The target is the transcriptional regulatory protein DegU, and the binder is a nanobody of 124 residues. The site is a largely nonpolar patch of helices, with adjoining loops and a short stretch of strand.

Target sequence: MTTVLIEDYALLRVAIQHVLERVRNAEDILAISPAHLLNMPGSINRPVELLVVGCSGVAEPDIGLLSQAMALFMPRLVLALYSVLDQSVMAACARAGVAGYLPKASSPDALAAAVSLVLAGGECYPQPAARLLGASQNPVQELRELTQRQEEILQLLVQGKTMREIGQHVGISVATVKSHARTLYWKLNARNQAEAAYIAVQMGLVRGSGKPGDST

Starting nanobody: QVQLQESGGGLVQAGGSLRLSCAASGRTFSTTAMGWFRQAPGKEREFVAAINLAFLVTYDADSVKGRFAISRDNAKNTVYLQMNSLKPEDTAVYYCAALGGSRWVSTADDYDYWGQGTQVTVSS

Predicted starting complex, target first:
Amino acid sequence: MTTVLIEDYALLRVAIQHVLERVRNAEDILAISPAHLLNMPGSINRPVELLVVGCSGVAEPDIGLLSQAMALFMPRLVLALYSVLDQSVMAACARAGVAGYLPKASSPDALAAAVSLVLAGGECYPQPAARLLGASQNPVQELRELTQRQEEILQLLVQGKTMREIGQHVGISVATVKSHARTLYWKLNARNQAEAAYIAVQMGLVRGSGKPGDST
Amino acid sequence: QVQLQESGGGLVQAGGSLRLSCAASGRTFSTTAMGWFRQAPGKEREFVAAINLAFLVTYDADSVKGRFAISRDNAKNTVYLQMNSLKPEDTAVYYCAALGGSRWVSTADDYDYWGQGTQVTVSS
Repeated sequence: MTTVLIEDYALLRVAIQHVLERVRNAEDILAISPAHLLNMPGSINRPVELLVVGCSGVAEPDIGLLSQAMALFMPRLVLALYSVLDQSVMAACARAGVAGYLPKASSPDALAAAVSLVLAGGECYPQPAARLLGASQNPVQELRELTQRQEEILQLLVQGKTMREIGQHVGISVATVKSHARTLYWKLNARNQAEAAYIAVQMGLVRGSGKPGDST
Repeated sequence: QVQLQESGGGLVQAGGSLRLSCAASGRTFSTTAMGWFRQAPGKEREFVAAINLAFLVTYDADSVKGRFAISRDNAKNTVYLQMNSLKPEDTAVYYCAALGGSRWVSTADDYDYWGQGTQVTVSS
């Protein structure tokens, strides 16, 4: 069963490869650069169980690299490693079913433990994600679900309320409403309020839209 | 709790085209991928195509590569399968499926939710 490692910095790639060899057979590990990925043939005849991707900390290139590697290798499990934590990359990873998002600065023991946990079906996301998304004990699940505040704000957005009206209704500042709304649009993969409202209705996220007189 | 409804199947001449649609409803926020599988009479269900819903990464089976294309309309929460250059061997019941979490997108056993299926028949 094949493990693919993609890391741009050659010394780090070798170091991470050695850590992976503690939990996988060395002959089952393909360690490459992002540049090599671009020159790969269109398919690989072996199933890829684990894809490990070294991220730069710049969101658009990181998402592009993850997307390209996932398309080429069709992996069962994905683990992303970061130099600098980026909340948008972390959220995109969680929504995409990536099993973990860890620092490249992790100790070899911590990285090997995280890989073993991911291979066993566990998930590894950083503690700051849990605090940003509430006091959830499962930060990956938190990234995949709406908070109570986000559901409340979404309900009001579906009713066509402005950010100011929402702030007045909920008792928080317009700036705080906009912060919640940005996170909410990001979780819904929505570009604006109208799209978020549409997605919410389609996904069944809005409780009782309520038409007067409907008894059926 | 995700409900999937396929549409767009039917009878088509060889060389023709069809577009299948799969509308998802219910608690779809946690779904990470959606896919299409097909089952011809007397054969096992086979992977056709899948799309990762966050990165919009597409996956195609070799048997349909270059002829079929999966896509998504995020605003409508609908996934499409564009089928071109259809052959009689493409005749099958086509099923839409949805996957939560990290698993094989090409493995039917890993998908959590399934539609009822839509018949595609390609005549010579």

Residues are numbered sequentially along each chain, without an antibody numbering scheme. All structures and binding effects here are computed, not measured.

At the start, the nanobody's CDR2 loop covers the target helices bearing Met70 and Ala96, with CDR1 and CDR3 alongside. This design is the first running best.

## Step 1: G26L, T31S, Y59R

Does this variant bind better or worse than the running best?

Result: Far worse, by prediction. Binder Tyr59 in CDR2 rests against target Met74, while Gly26 and Thr31 in CDR1 only graze the target. The variant cannot be placed reliably. Trading an aromatic ring for a charge beside methionine may be costly, but that change is not tested alone.

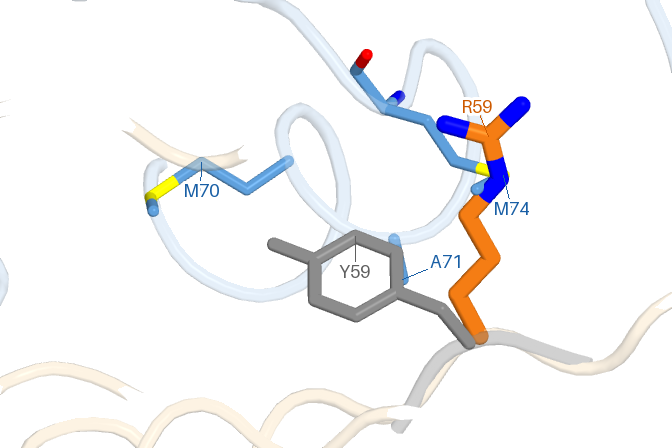
Y59R near target Met70, Ala71 and Met74, with the old side chain gray, the new one orange and target residues blue. The close-ups each come from a single predicted structure, whose polar contacts are dashed; a bond that most other predictions lack is treated as absent in the text.

## Step 2: F29Y, L53G

Which way do these changes shift affinity?

Result: Predicted affinity falls sharply. Binder Phe29 lies against target residues including Leu146 and Leu188, whereas binder Leu53 has no consistent contact. No dependable pose emerges afterward. The added hydroxyl may be hard to bury, or glycine may loosen CDR2.

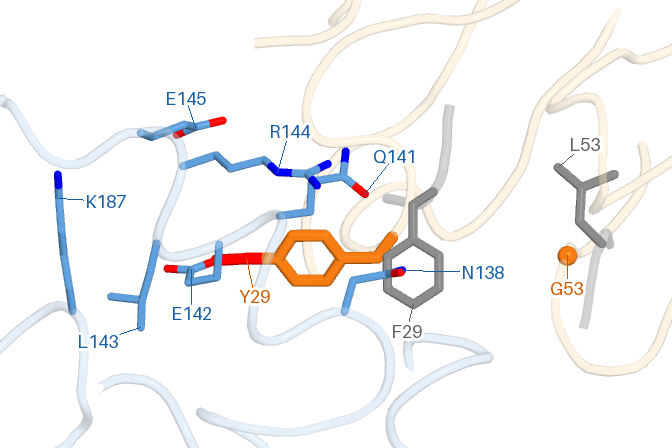
F29Y and L53G, with target residues including Arg144, Glu145 and Lys187.

## Step 3: T28V, N52F, S102W

Does this variant hold onto the target as well as before?

Result: No, its modelled hold is much weaker. Binder Asn52 hydrogen-bonds to the backbone of target Ala96, binder Ser102 touches target Gly97, and binder Thr28 is peripheral. The variant's placement is uncertain. Phenylalanine cannot make that hydrogen bond, and either new ring may crowd the target backbone.

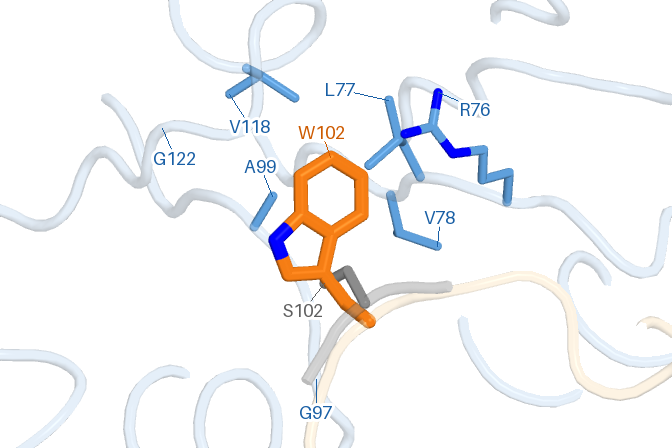
S102W, with target residues including Arg76, Gly97 and Ala99.

## Step 4: S102P, W104I

If these CDR3 changes are made, does binding suffer?

Result: No, binding is predicted to improve, and both changes carry forward. Binder Trp104 leans on target Arg76, whereas Ile104 nestles against target Met70, Val78 and Gly97 and forms a backbone hydrogen bond with Arg76. Binder position 102 trades target Gly97 for Ala99 and Glu123.

The pose shifts, and binder Arg103 and Val105 gain backbone hydrogen bonds to target Gly97 and Pro75, respectively. A compact nonpolar side chain and a stiffening proline plausibly seat the loop closer. The gain comes even though binder Arg103 approaches the like-charged target Arg76, and binder Phe29 and Val57 lose some packing.

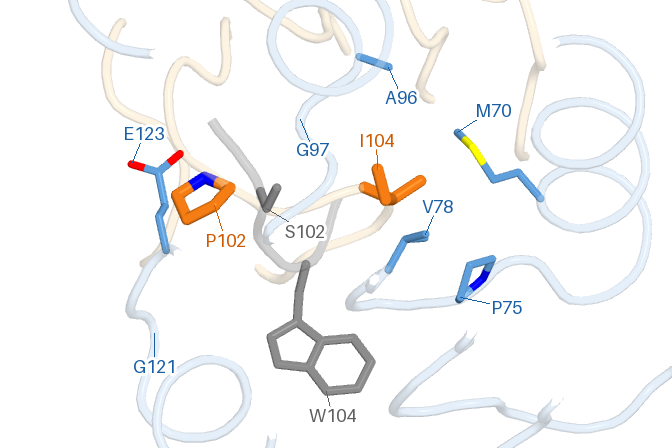
W104I and S102P, with target residues including Met70, Val78, Gly97 and Glu123.

## Step 5: L99I, V105A

Does this variant bind less or more avidly than the running best?

Result: More avidly in the model, so both changes stay. Binder position 99 has no lasting contact before or after. In this structure, binder Ala105 touches target Arg76, replacing Val105's backbone bond to target Pro75. Binder Arg103 no longer sits close to Arg76, so reduced repulsion may contribute.

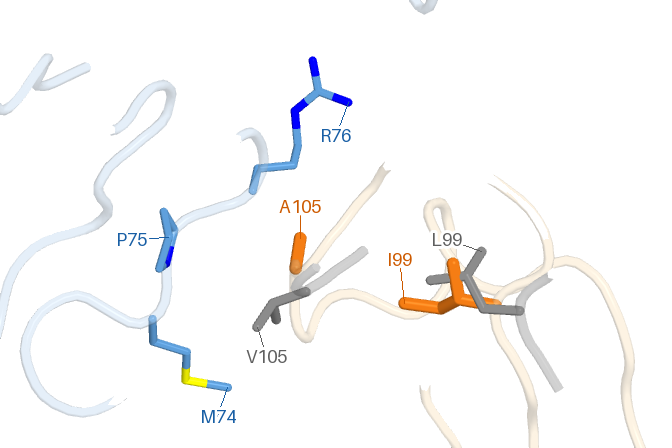
V105A and L99I, with target Met74, Pro75 and Arg76.

## Step 6: F29D, S106P, T107I

These changes would impair recognition of the target: true or false?

Result: False; predicted recognition stays about the same, and the running best is unchanged. Binder position 29, by now without a regular contact, gains none as aspartate. Binder positions 106 and 107, previously free, now brush target Met74 and rest on target Arg76, respectively, with no evident net benefit.

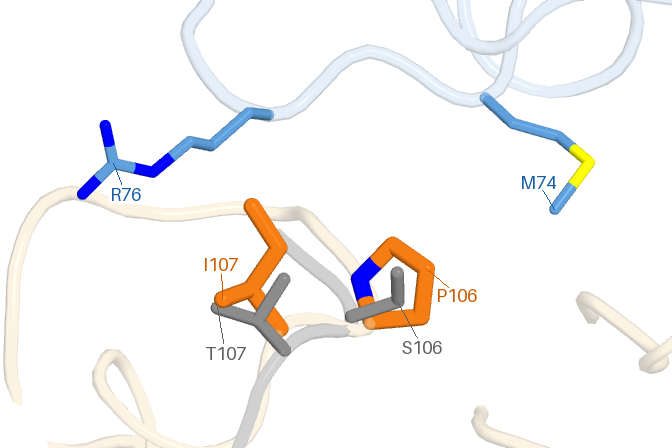
S106P and T107I, with target Met74 and Arg76.

## Step 7: I104D, S106R

Does this variant bind more or less tightly than the running best?

Result: It is predicted to bind far less tightly. Binder Ile104 sits among target Met70, Val78 and Gly97, while binder Ser106 has no stable partner. The variant finds no convincing pose. A charged aspartate in that nonpolar setting is the likelier cause, though the arginine may contribute.

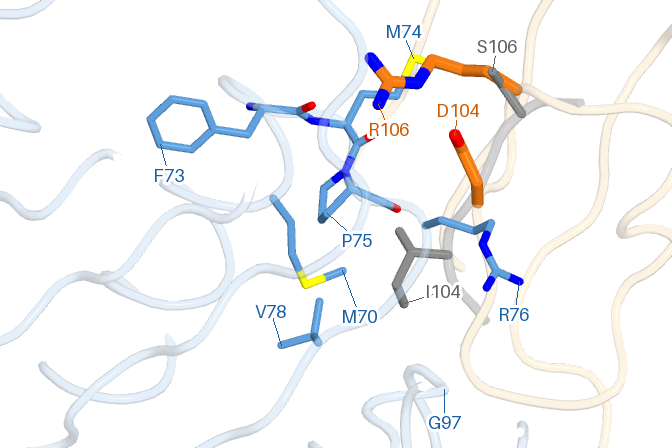
I104D and S106R, with target residues including Met70, Arg76 and Val78.

## Step 8: T32A, N52Y

In which direction does affinity move?

Result: Steeply downward, by prediction. Binder Thr32 touches target Arg95, Ala96 and Gly97. Binder Asn52 fits against target Met70 and Ala96, hydrogen-bonding to the latter's backbone. The new contacts cannot be assigned, but alanine probably gives up packing, and tyrosine may be too large to replace asparagine.

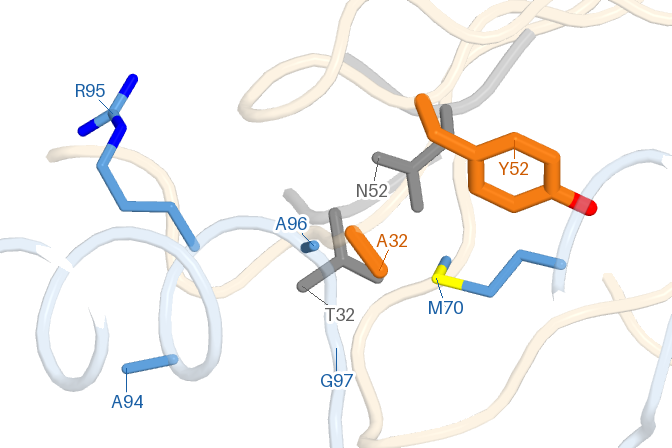
T32A and N52Y, with target residues including Met70, Arg95, Ala96 and Gly97.

## Step 9: A33S, L56E, T107I

Does the nanobody still grip the target as well?

Result: Yes, and its computed grip is better, so this becomes the running best. None of these binder positions contacts the target consistently, before or after. The contacts do not explain the gain.

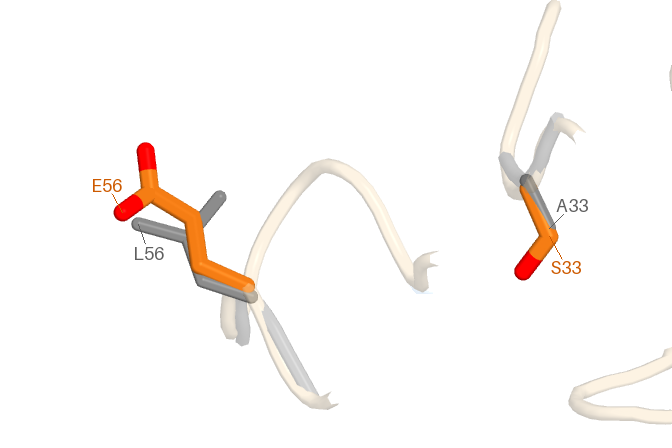
A33S and L56E, with no target residue close enough to be drawn.

## Step 10: N52D, I104V

Would binding suffer with these changes?

Result: Yes, it is expected to suffer greatly. Binder Asn52 hydrogen-bonds to the backbone of target Ala96, and binder Ile104 reaches target Met70, Val78, Gly97 and Val98. The changes look conservative, yet leave no trustworthy pose. Aspartate adds charge and lacks asparagine's hydrogen-bond donor, while valine is a carbon smaller than isoleucine. Either could be responsible.

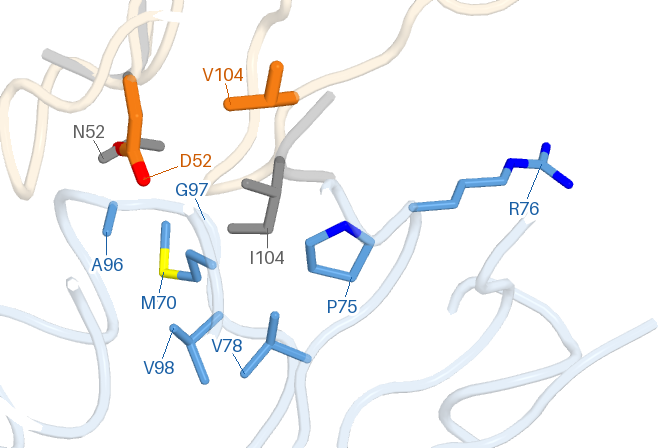
I104V and N52D, with target residues including Met70, Val78, Ala96 and Val98.

## Step 11: V57I, Y59V, P102Y

Is this variant a less or more avid binder?

Result: Much less avid, by prediction. Binder Val57 meets target Ser67 and Ala71. Binder Tyr59 covers target Met70 and Met74 and hydrogen-bonds to the Met70 backbone, while binder Pro102 touches target Ala99 and Glu123. The variant's position is unresolved. Losing tyrosine's ring and hydroxyl at 59 may matter, as may extra bulk at the other positions.

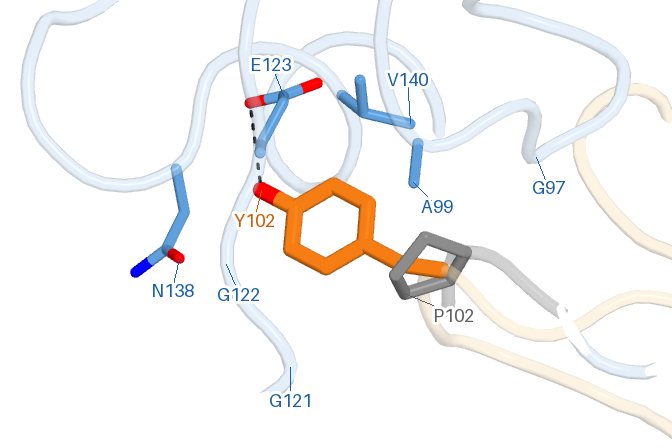
P102Y, with target residues including Gly97, Ala99 and Glu123.

## Step 12: F55I, P102R

Is it true that this pair impairs recognition?

Result: True; modelled recognition is severely impaired. Binder Phe55 spans target Ile63, Leu66, Met70, Ala92 and Ala96, whereas Ile55 reaches only Ser67 and Met70. Binder Arg102 keeps proline's neighbors and adds contacts, including a salt bridge to target Glu123 and a hydrogen bond to the backbone of target Ala94.

However, the pose shifts, and binder Arg103 loses its backbone bond to target Gly97. The new polar contacts apparently cannot repay the lost fit.

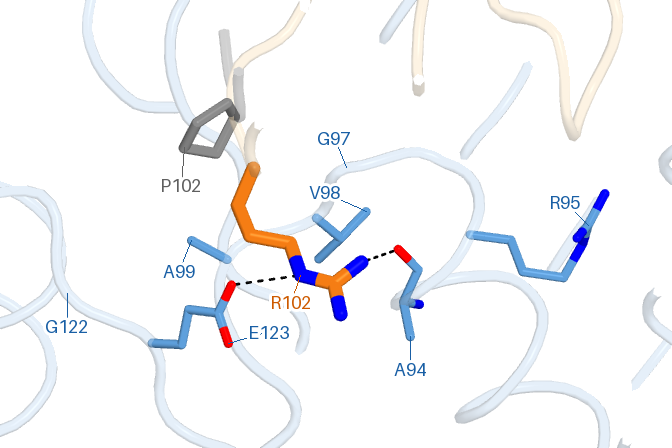
P102R, with target residues including Ala94, Ala99 and Glu123.

## Step 13: G101L, D110Y

Is this variant a stronger or weaker binder than the running best?

Result: Far weaker in the model. Binder Gly101 skims target Gly97, and binder Asp110 forms a salt bridge with target Arg76. No reliable arrangement is found for the variant. Tyrosine cannot keep the charge pairing, and leucine may distort CDR3.

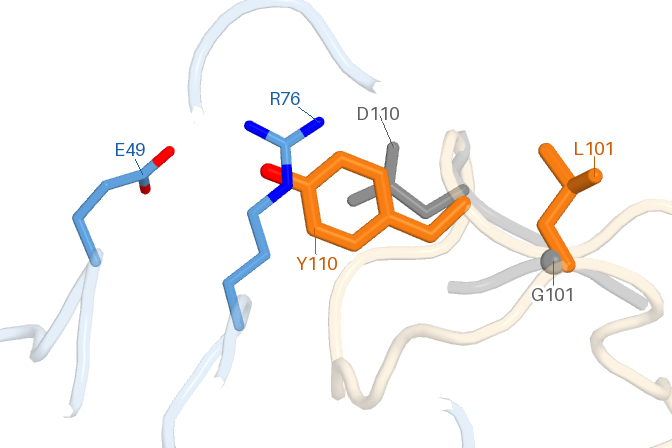
D110Y and G101L, with target Glu49 and Arg76.

## Step 14: G101L, S106D

Does affinity rise, fall or hold?

Result: Computed affinity falls a long way. Binder Gly101 and Ser106 lightly touch target Gly97 and Arg76, respectively, and neither replacement keeps a steady contact. Some packing is gained elsewhere, but binder Arg103 loses its backbone bond to target Gly97. With binder Asp110 retained this time, the drop suggests that the loop needs glycine at 101, although S106D could also be at fault.

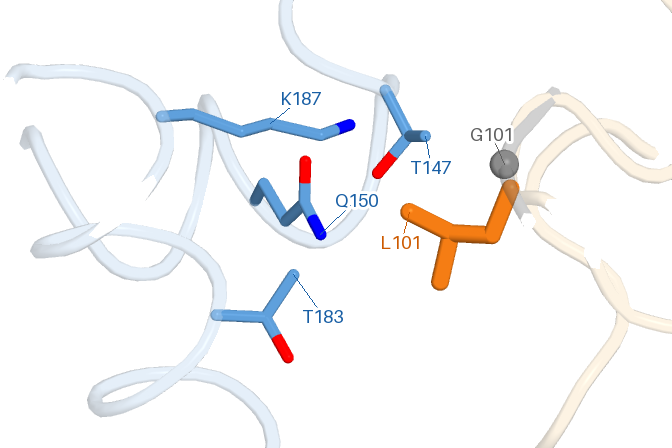
G101L, with target Thr147, Gln150, Thr183 and Lys187.

## Step 15: T31D, F55N, G101V

Does this variant hold on as well as the running best?

Result: No, it is predicted to hold on far less well. Binder Thr31 has no regular contact, but binder Phe55 fills the nonpolar patch around target Leu66 and Met70, and binder Gly101 lies by target Gly97. The variant cannot be positioned with confidence. Small, polar asparagine probably suits that patch poorly, and valine may strain CDR3.

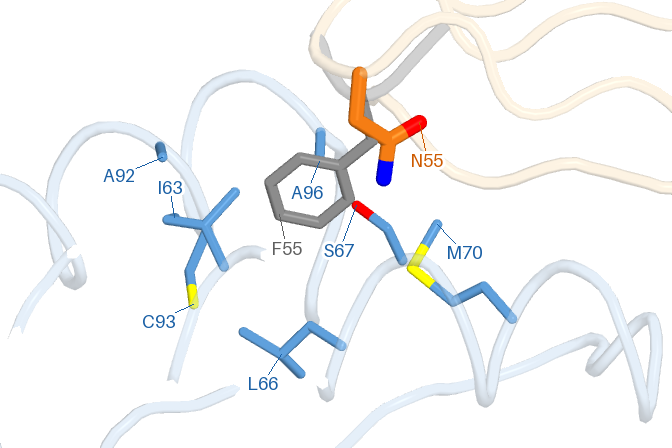
F55N, with target residues including Ile63, Leu66, Met70 and Ala96.

## What this target wants

The overall best is the design from step 9, predicted to bind far better than the start. It carries A33S, L56E, L99I, S102P, W104I, V105A and T107I, and its interface is modelled with confidence.

Final nanobody: QVQLQESGGGLVQAGGSLRLSCAASGRTFSTTSMGWFRQAPGKEREFVAAINLAFEVTYDADSVKGRFAISRDNAKNTVYLQMNSLKPEDTAVYYCAAIGGPRIASIADDYDYWGQGTQVTVSS

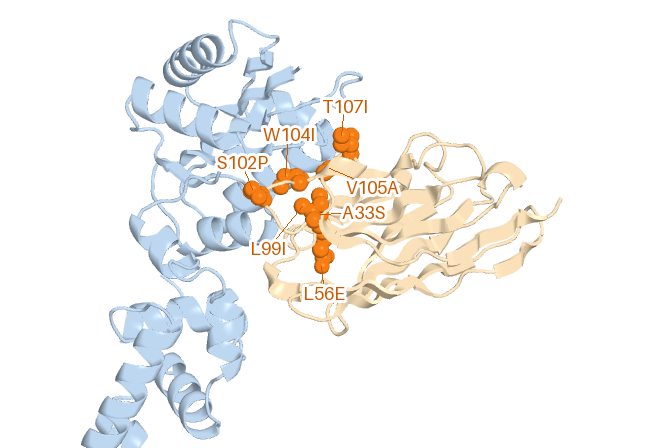
The whole final complex, with the target pale blue, the binder pale orange and side chains that differ from the start as orange spheres.

Every step combines changes, so preferences at single positions are inferences. In CDR2, the predictions favor aromatic Phe55 on the nonpolar helix surface, Tyr59 against target Met70 and Met74, and small, neutral Asn52 bonding to the backbone of target Ala96. Binder Thr32, Ala54 and Val57 supply compact packing nearby.

In CDR3, they favor a loop that lies close to the target, with Gly101, Pro102 and a nonpolar Ile104 against target Met70 and Val78. In the final model, binder Arg103, Ile104 and Ala105 make backbone hydrogen bonds to target Gly97, Arg76 and Pro75, respectively, and acidic binder Asp110 pairs with target Arg76.

The predictions disfavor variants with bulk or charge at binder position 52, loss of the ring at 55 or 59, leucine or valine at 101, large side chains at 102, or a smaller or charged residue at 104. Above all, they favor snug nonpolar packing with the backbone hydrogen bonds intact.